# Mutating a minibinder against a bacterial glutathione peroxidase

The target was glutathione peroxidase from Pseudomonadota.

Target sequence: MSKMKTLIAGLLLSFSLTLAATANDNFHSFKLESLALEPMSFDQYKGKVVLLVNTASFCGFTPQYEGLQALYDEYKDKGLVVVGVPANNFNEQEPGSNKEIAEFCEKTYQVKFPMTDKMEVVGAKRHALYTWLASKLGEKSAPRWNFHKYLIGKDGEPVAYFSSRERPQGTKITKAIKSALAK

Starting binder sequence: MDDDDDSLIMKSYEFDDDDNLIVHAKPSKNSDEEIKIKFPALAVKYMKKHGMDVEKAVGNQDPDDD

Co-folded model of the target and the binder:
């Protein structure tokens, strides 16, 4: 009886440790799809600072696309990538198809930074990327509205988050970007 | 660093001569400052196509129910 209990406990512990070792440990291990449904592997962002933003087309903050594009234009040659994540979680303000979202972003705001496929960013069905972000920065870091932002360092570690009201070119965000780029 | 989660409060809106939507809002209930938020005419057309009026898109929606 003691030998069989010891073997079961040892196997369970070994299995649990192995399972924990296979969990996503880093931003760069995520493999998503773009808004055009093409493969979008985040290992391409190794050595870059990423500003990750959940977006919507019908929000009071939607004009922030202009400031996000301006940030991307200013810092892309210095190692910044802006990544947009369309999400319908907040008041259903992103109801459109991938094609409609892409046309809106390009025609209205001339967005040139990469955008992912639409996903859930909060709730029980949130995408593993957002579950992982919460595991790193705490659940208080989770998006509370459209245009919530995460800053990911060159090593793939999340370093900050910013509420929807933080303007893309505001002092808080630009200081954090410069600090992360200087590492 | 303080995290400011105050929602925008829409005070009024108007359309300019080029059919852009201009929203006058306050950054918080206690602010004396008003800001202008400009939605290009193409964004307004997209809102109308999806049955999304100004109040639904930019109204006094607070992400926090409390």
């Amino acid at each position: 009886m003691s030998k069989m209990k010891t073997l079961i406990a040892g196997l369970l512990l070994s299995f649990s440790l192995t399972l924990a070792a296979t969990a996503n440990d880093n931003f760069h291990s995520f493999k998503l799809e773009s808004l055009a449904l093409e493969p979008m592997s985040f290992d391409q962002y190794k050595g870059k600072v990423v500003l990750l933003v959940n977006t919507a087309s019908f929000c009071g903050f939607t004009p922030q696309y202009e400031g996000l594009q301006a940030l991307y234009d200013e810092y892309k040659d210095k190692g910044l990538v802006v990544v947009g994540v369309p999400a319908n979680n907040f008041n259903e303000q992103e109801p459109g198809s991938n094609k409609e979202i892409a046309e809106f972003c390009e025609k209205t705001y001339q967005v040139k930074f990469p955008m992912t496929d639409k996903m859930e960013v909060v709730g029980a069905k949130r995408h593993a990327l957002y579950t992982w972000l919460a595991s790193k920065l705490g659940e208080k870091s989770a998006p509370r509205w459209n245009f919530h932002k995460y800053l990911i360092g060159k090593d793939g570690e999340p370093v900050a988050y910013f509420s929807s009201r933080e303007r893309p070119q505001g002092t808080k965000i630009t200081k954090a970007i410069k600090s992360a780029l200087a590492k | 660093m303080d995290d400011d989660d105050d929602s925008l409060i829409m005070k009024s809106y108007e359309f300019d001569d080029d059919d852009n939507l201009i929203v006058h809002a306050k950054p918080s209930k206690n602010s004396d400052e008003e800001i202008k938020i400009k939605f290009p005419a193409l964004a307004v057309k997209y809102m109308k196509k999806h049955g999304m009026d100004v109040e639904k898109a930019v109204g006094n929606q607070d992400p926090d129910d409390d």

All structures and binding outcomes described here were computed, not measured.

## 1. Binder positions 57 and 64

The first mutant changed the binder's alanine 57 to lysine and aspartate 64 to glutamate. The modelled interaction got weaker than in the starting design, which served as the reference.

Ala57, in the binder's second helix, had made backbone hydrogen bonds to the target's Gly60 and Gln93, while Asp64, in a loop, had formed a salt bridge with the target's Arg144. The mutant could not be placed reliably on the target. A long, charged lysine may fit poorly where the backbones come so close, but the two mutations could not be judged separately.

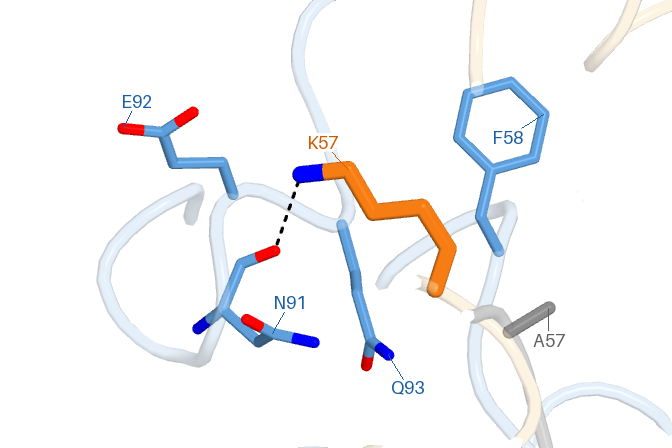
Alanine 57 to lysine near the target's Phe58, Asn91, Glu92 and Gln93, with the old side chain in gray, the new one in orange and target residues in blue. Each close-up shows one of several predicted models, with close polar atoms joined by dashes; only those that persist from model to model count as bonds in the text.

## 2. Binder positions 4 and 37

Changing aspartate 4 to glutamate and isoleucine 37 to glutamine was predicted to destabilize the complex, so the reference stayed.

Asp4, in the N-terminal loop, had only grazed the target's Arg165, whereas Ile37, on the third strand, had rested against the target's Pro63. No dependable binding mode emerged. Putting a polar amide against a nonpolar proline ring seemed the likelier cost, although neither mutation was tested alone.

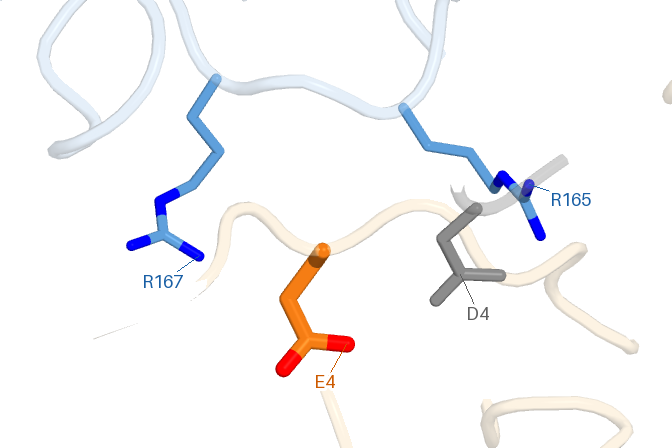
Aspartate 4 to glutamate near the target's Arg165 and Arg167, with the mutant laid onto the reference pose.

## 3. Binder positions 40, 46 and 57

This mutant combined proline 40 to glutamate, tyrosine 46 to tryptophan and alanine 57 to glutamate. Its modelled interaction was weaker, and it was dropped.

The loop residue Pro40 had lain against the target's Thr108 and Tyr109, and Tyr46, in the first helix, against the target's Ser57, Phe58, Glu100 and Phe104. The mutant's position on the target was uncertain. Two new charges and a larger ring had entered the interface together, and any of them could have disturbed it.

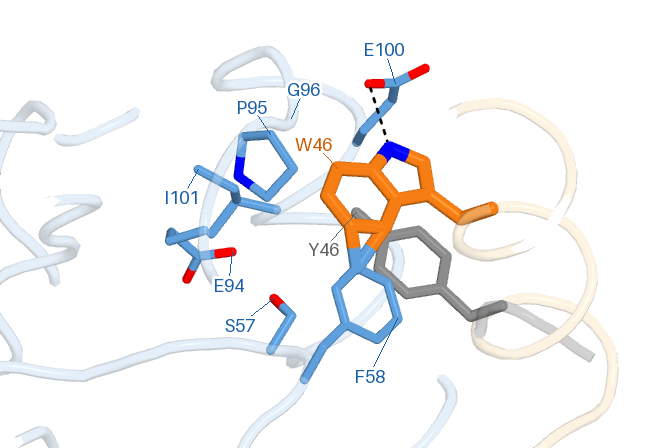
Tyrosine 46 to tryptophan amid target residues including Ser57, Phe58, Pro95 and Glu100.

## 4. Binder positions 38, 46 and 56

Lysine 38 to arginine, tyrosine 46 to arginine and lysine 56 to glutamate were together predicted to destabilize the complex. The starting design remained the reference.

Lys38, on the third strand, had scarcely reached the target's Pro63, and Lys56, in the second helix, had hydrogen-bonded through its backbone to the target's Gln93. Again, no trustworthy pose was found. Arginine may have been a poor substitute for an aromatic ring beside the target's Phe58 and Phe104, though the charge reversal at 56 could also have mattered.

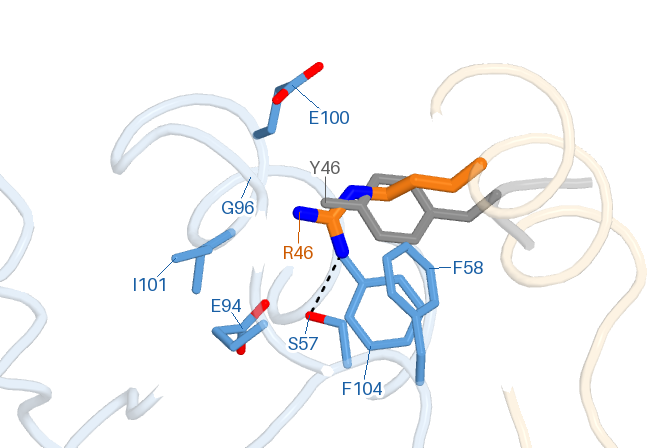
Tyrosine 46 to arginine amid target residues including Phe58, Glu100 and Phe104.

## 5. Binder positions 4 and 5

With aspartate 4 changed to asparagine and aspartate 5 to leucine, the modelled interaction got stronger. This mutant became the reference.

Both loop residues had been near the target's Arg165, with Asp5 bonded to it through the backbone. Now Asn4 made a backbone hydrogen bond to the target's Arg144, and Leu5 settled on the target's Trp145. Covering that indole with a hydrophobic side chain, or trimming the loop's negative charge, may have helped. The gain came despite lost contacts, including the binder's Asp64 salt bridge to Arg144 and its Ala57 hydrogen bond to the target's Gln93.

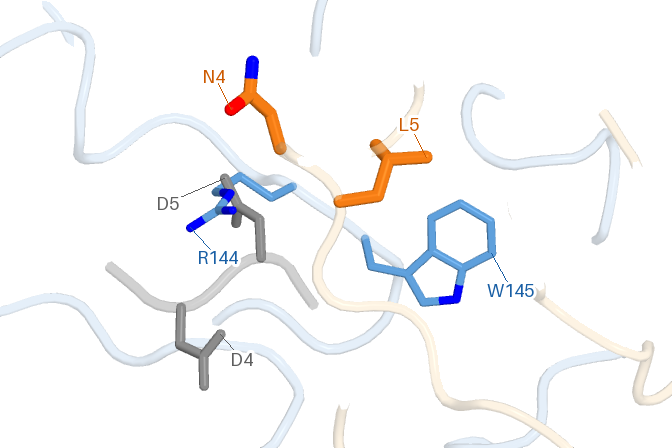
Aspartate 4 to asparagine and aspartate 5 to leucine beside the target's Arg144 and Trp145, with the old binder laid onto the new pose.

## 6. Binder position 57

The single mutation of alanine 57 to valine was predicted to stabilize the complex, and it was carried into the reference.

Ala57 had touched the target's Phe58 and shared a backbone hydrogen bond with its Cys59. Val57 packed against both, and its backbone bonded to the target's Gly60 and Gln93. Two extra methyl groups probably filled the space against this target loop more snugly. Elsewhere, the binder's Ala43 and Tyr46 reached the target's Thr108 as Pro40 left it, and Tyr46 also met the target's Glu103.

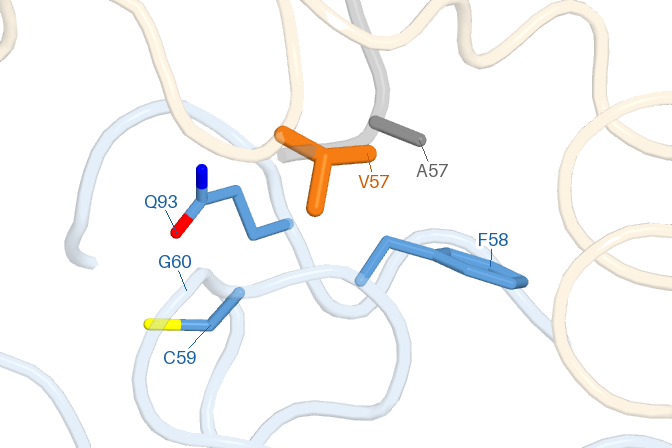
Alanine 57 to valine beside the target's Phe58, Cys59, Gly60 and Gln93.

## 7. Binder positions 46 and 61

Tyrosine 46 to methionine, paired with glutamine 61 to glycine, weakened the modelled interaction. Neither mutation was kept.

Tyr46 had spanned the target's Phe58, Glu103, Phe104 and Thr108, with a hydrogen bond to Glu103. Met46 retained only the two phenylalanines. In a binder loop, Gln61 had bonded to the target's Gln93 and leaned on its Trp145, while glycine made no lasting contact. The binder's Leu42 and Ala43 also left Thr108. Either smaller side chain could have contributed, and added contacts from the N-terminal loop apparently did not compensate.

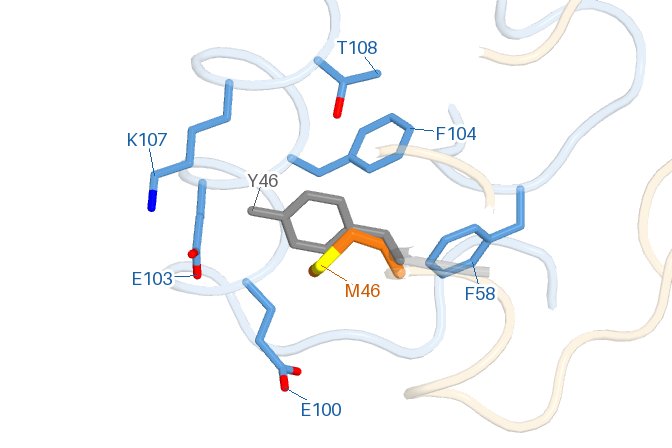
Tyrosine 46 to methionine near the target's Phe58, Glu103, Phe104 and Thr108.

## 8. Binder position 50

Mutating histidine 50 to arginine left predicted stability about the same, and the reference was retained.

His50, in the first helix, had packed on the target's Phe58 and hydrogen-bonded to its Glu100. Arg50 kept the Phe58 contact, reached the target's Pro95 and formed a salt bridge with Glu100. Meanwhile the binder's Asp64 lost its bridge to the target's Arg144, which had been present again in this reference. The two changes may have cancelled, and salt bridges often gain little once the cost of shedding water is paid.

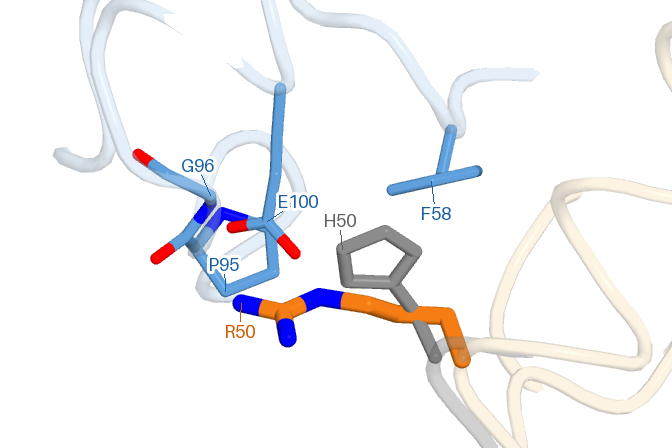
Histidine 50 to arginine near the target's Phe58, Pro95, Gly96 and Glu100.

## 9. Binder positions 3 and 4

Next came aspartate 3 to asparagine and asparagine 4 to glutamine. The modelled interaction was essentially unchanged, so neither was adopted.

In this reference, both loop positions had merely brushed the target's Arg165, and in the mutant they brushed its Arg144 instead. Other binder contacts shifted, with Leu5 and Ser7 meeting the target's Trp145 and Asp64 losing its salt bridge. Such loosely engaged positions seemed indifferent to modest polar swaps.

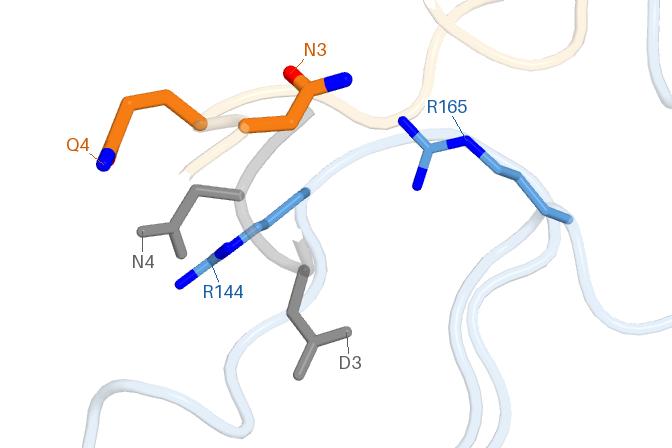
Aspartate 3 to asparagine and asparagine 4 to glutamine near the target's Arg144 and Arg165, with the old binder laid onto the new pose.

## 10. Binder positions 2, 40 and 57

Aspartate 2 to glutamate, proline 40 to tyrosine and valine 57 to isoleucine were predicted to destabilize the complex severely. The reference stood.

Asp2 had hardly contacted the target's Arg165, but Pro40 had sat on the target's Tyr109, and Val57 against the target loop around Cys59. The mutant had no well-defined placement. Isoleucine may have overfilled the space that suited valine, or replacing the rigid proline may have reshaped the binder loop leading into the first helix.

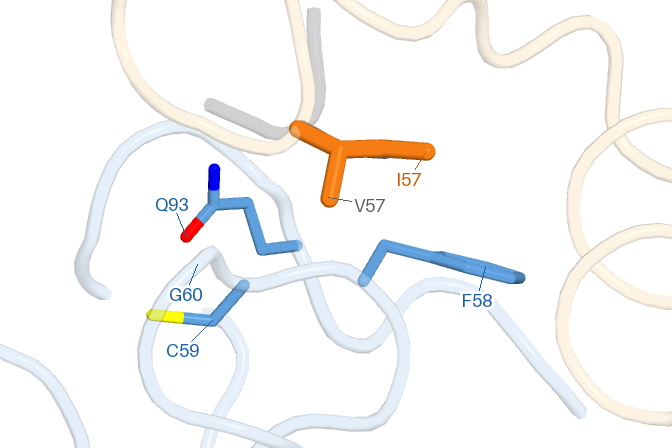
Valine 57 to isoleucine beside the target's Phe58, Cys59, Gly60 and Gln93.

## 11. Binder positions 7, 46 and 50

When serine 7 went to methionine, tyrosine 46 to phenylalanine and histidine 50 to methionine, the modelled interaction got stronger. All three entered the reference.

Ser7, in the N-terminal loop, had only skimmed the target's Phe61, whereas Met7 packed on the target's Trp145, joined by the binder's Leu5 as its Gln61 withdrew. Phe46 gave up the hydrogen bond to the target's Glu103 but still lay against that residue, Phe58 and Phe104, and met Lys107 in place of Thr108. Met50 exchanged its hydrogen bond for packing against the target's Pro95 and Glu100, while staying on Phe58. Better coverage of nonpolar surface was a plausible explanation, though no single mutation could be credited.

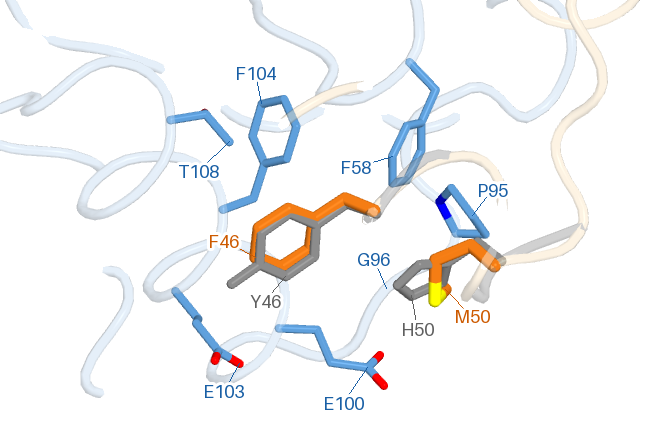
Tyrosine 46 to phenylalanine and histidine 50 to methionine near target residues including Phe58, Pro95, Glu103 and Phe104.

## 12. Binder position 52

On its own, methionine 52 to tyrosine was predicted to destabilize the complex, and the reference did not change.

Met52, in the loop after the first helix, had rested on the target's Phe58. Tyr52 did too, while also touching the target's Pro95 and hydrogen-bonding to the backbone of its Glu92. These added contacts did not explain the outcome.

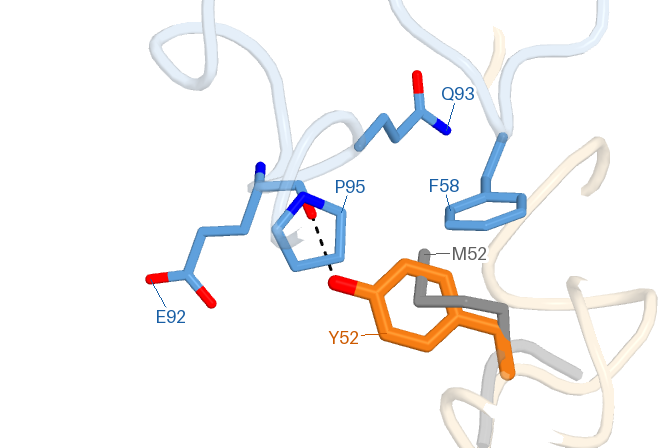
Methionine 52 to tyrosine near the target's Phe58, Glu92, Gln93 and Pro95.

## 13. Binder positions 27 and 54

Proline 27 to aspartate with valine 54 to isoleucine made no clear difference to the modelled interaction, and the pair was set aside.

The loop residue Pro27 had made a backbone hydrogen bond to the target's Arg165, which Asp27 replaced with packing and a salt bridge. Position 54, in the second helix, had no persistent target contact with either side chain. The binder's Lys56 stopped packing on the target's Asn91. One polar link had seemingly been traded for another of similar worth.

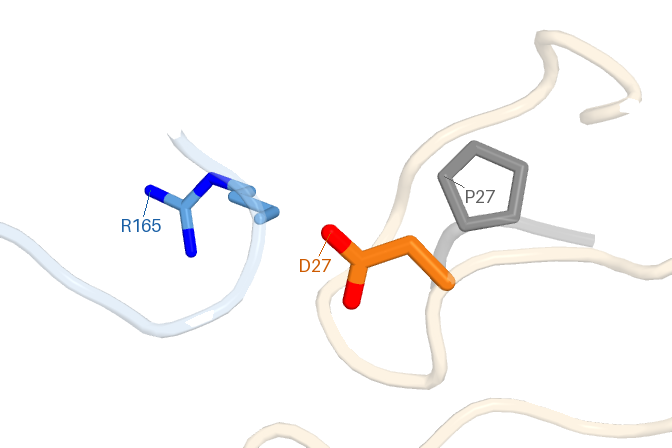
Proline 27 to aspartate, from the double mutant, beside the target's Arg165.

## 14. Binder position 27

Proline 27 to aspartate was then tried alone. Predicted stability stayed about level with the reference, which was kept.

Asp27 again replaced the backbone bond with a salt bridge to the target's Arg165, while the binder's Lys29 came close to the like-charged Arg144 of the target. The similar result without the mutation at 54 suggested that isoleucine had not been masking a benefit.

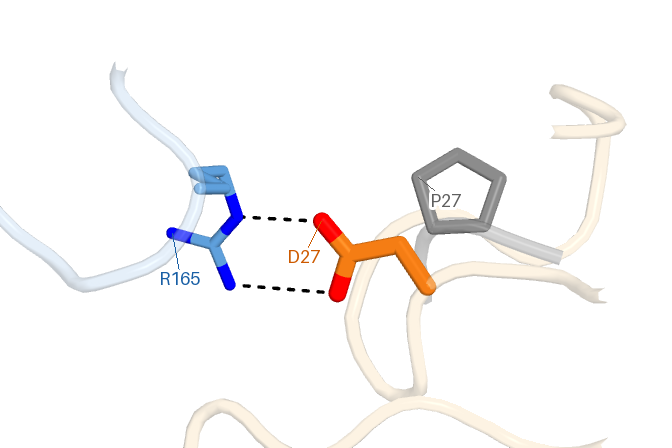
Proline 27 to aspartate, as a single mutation, beside the target's Arg165.

## 15. Binder positions 8 and 52

Combining leucine 8 to phenylalanine with methionine 52 to tyrosine was predicted to stabilize the complex. This mutant took over as the reference.

Phe8, in the N-terminal loop, covered the target's Gly60 and Phe61, as leucine had. Tyr52 again added the target's Pro95 and Glu92 backbone to its Phe58 contact. The binder's Asp6 lost its hold on the target's Arg144, and Met50 left the target's Glu100. Since Tyr52 alone had weakened the modelled interaction, the gain pointed to Phe8, by itself or in cooperation with Tyr52. Its flat ring may have fitted the glycine and the neighboring aromatic better than leucine did.

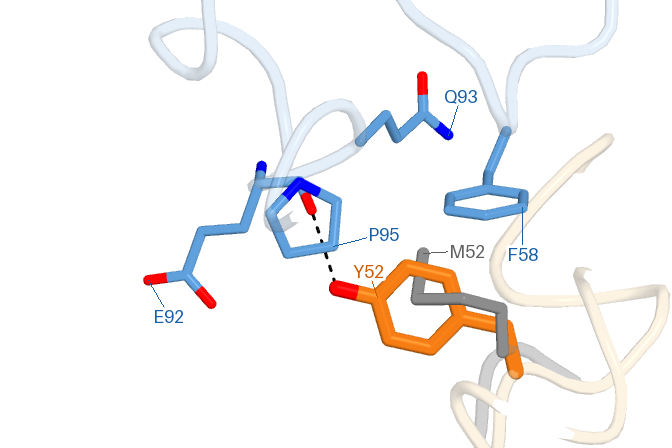
Methionine 52 to tyrosine, from the double mutant, near the target's Phe58, Glu92, Gln93 and Pro95.

## 16. Binder positions 31 and 39

After serine 31 was changed to proline and phenylalanine 39 to tyrosine, the modelled interaction got much weaker. The mutant was discarded.

Loop position 31 had no stable target contact before or after. Phe39, on the third strand, had packed on the target's Cys59, Gly60 and Pro63. Tyr39 hydrogen-bonded to the Gly60 backbone but lost Cys59. The binder's Pro27 also let go of the target's Arg165, and Lys56 of the target's Asn91. The hydroxyl may have crowded a close-fitting site, or the proline may have distorted its loop.

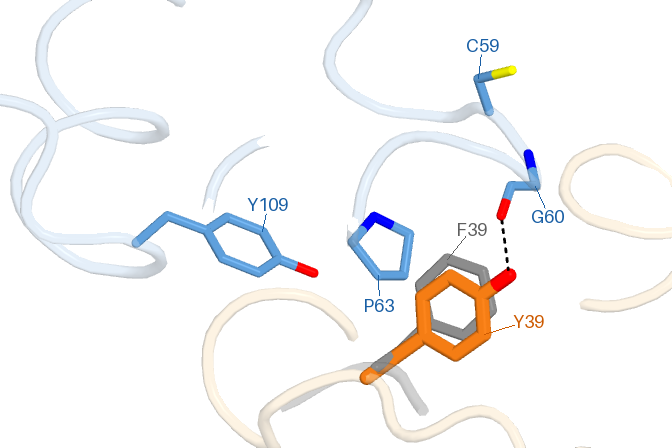
Phenylalanine 39 to tyrosine near the target's Cys59, Gly60, Pro63 and Tyr109.

## The final design and what the target favored

The best design was mutant 15, with a confidently modelled interface and a far stronger predicted interaction than the start. It carried the new residues Asn4, Leu5, Met7, Phe8, Phe46, Met50, Tyr52 and Val57.

Final binder sequence: MDDNLDMFIMKSYEFDDDDNLIVHAKPSKNSDEEIKIKFPALAVKFMKKMGYDVEKVVGNQDPDDD

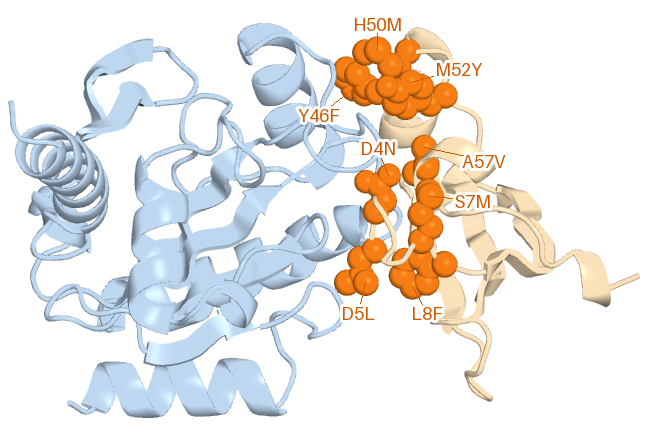
The whole final complex, with the target in pale blue, the binder in pale orange and side chains that differ from the start as orange spheres.

The predictions favored hydrophobic cover for the target's Phe58, supplied by the binder's Phe46, Met47, Met50, Tyr52 and Val57. Position 57 did best with a compact, branched side chain and backbone bonds to the target's Gly60 and Gln93. Position 46 did best with phenylalanine, which also reached the target's Phe104. Tyr52 was favored only alongside Phe8.

Nonpolar side chains also suited the neighboring surface, with the binder's Phe8 on the target's Gly60 and Phe61, Ile37 and Phe39 on its Pro63, and Leu5 and Met7 on its Trp145. The binder's Pro40, Leu42 and Ala43 covered the target helix around Thr108.

The predictions argued against charged or larger residues at binder positions 57 and 40, polar groups at 37 and 39, and tryptophan, arginine or methionine at 46, although each warning came from mutants with several changes. New salt bridges to the target's Glu100 or Arg165 brought no clear predicted gain, and close nonpolar fit was the more promising route.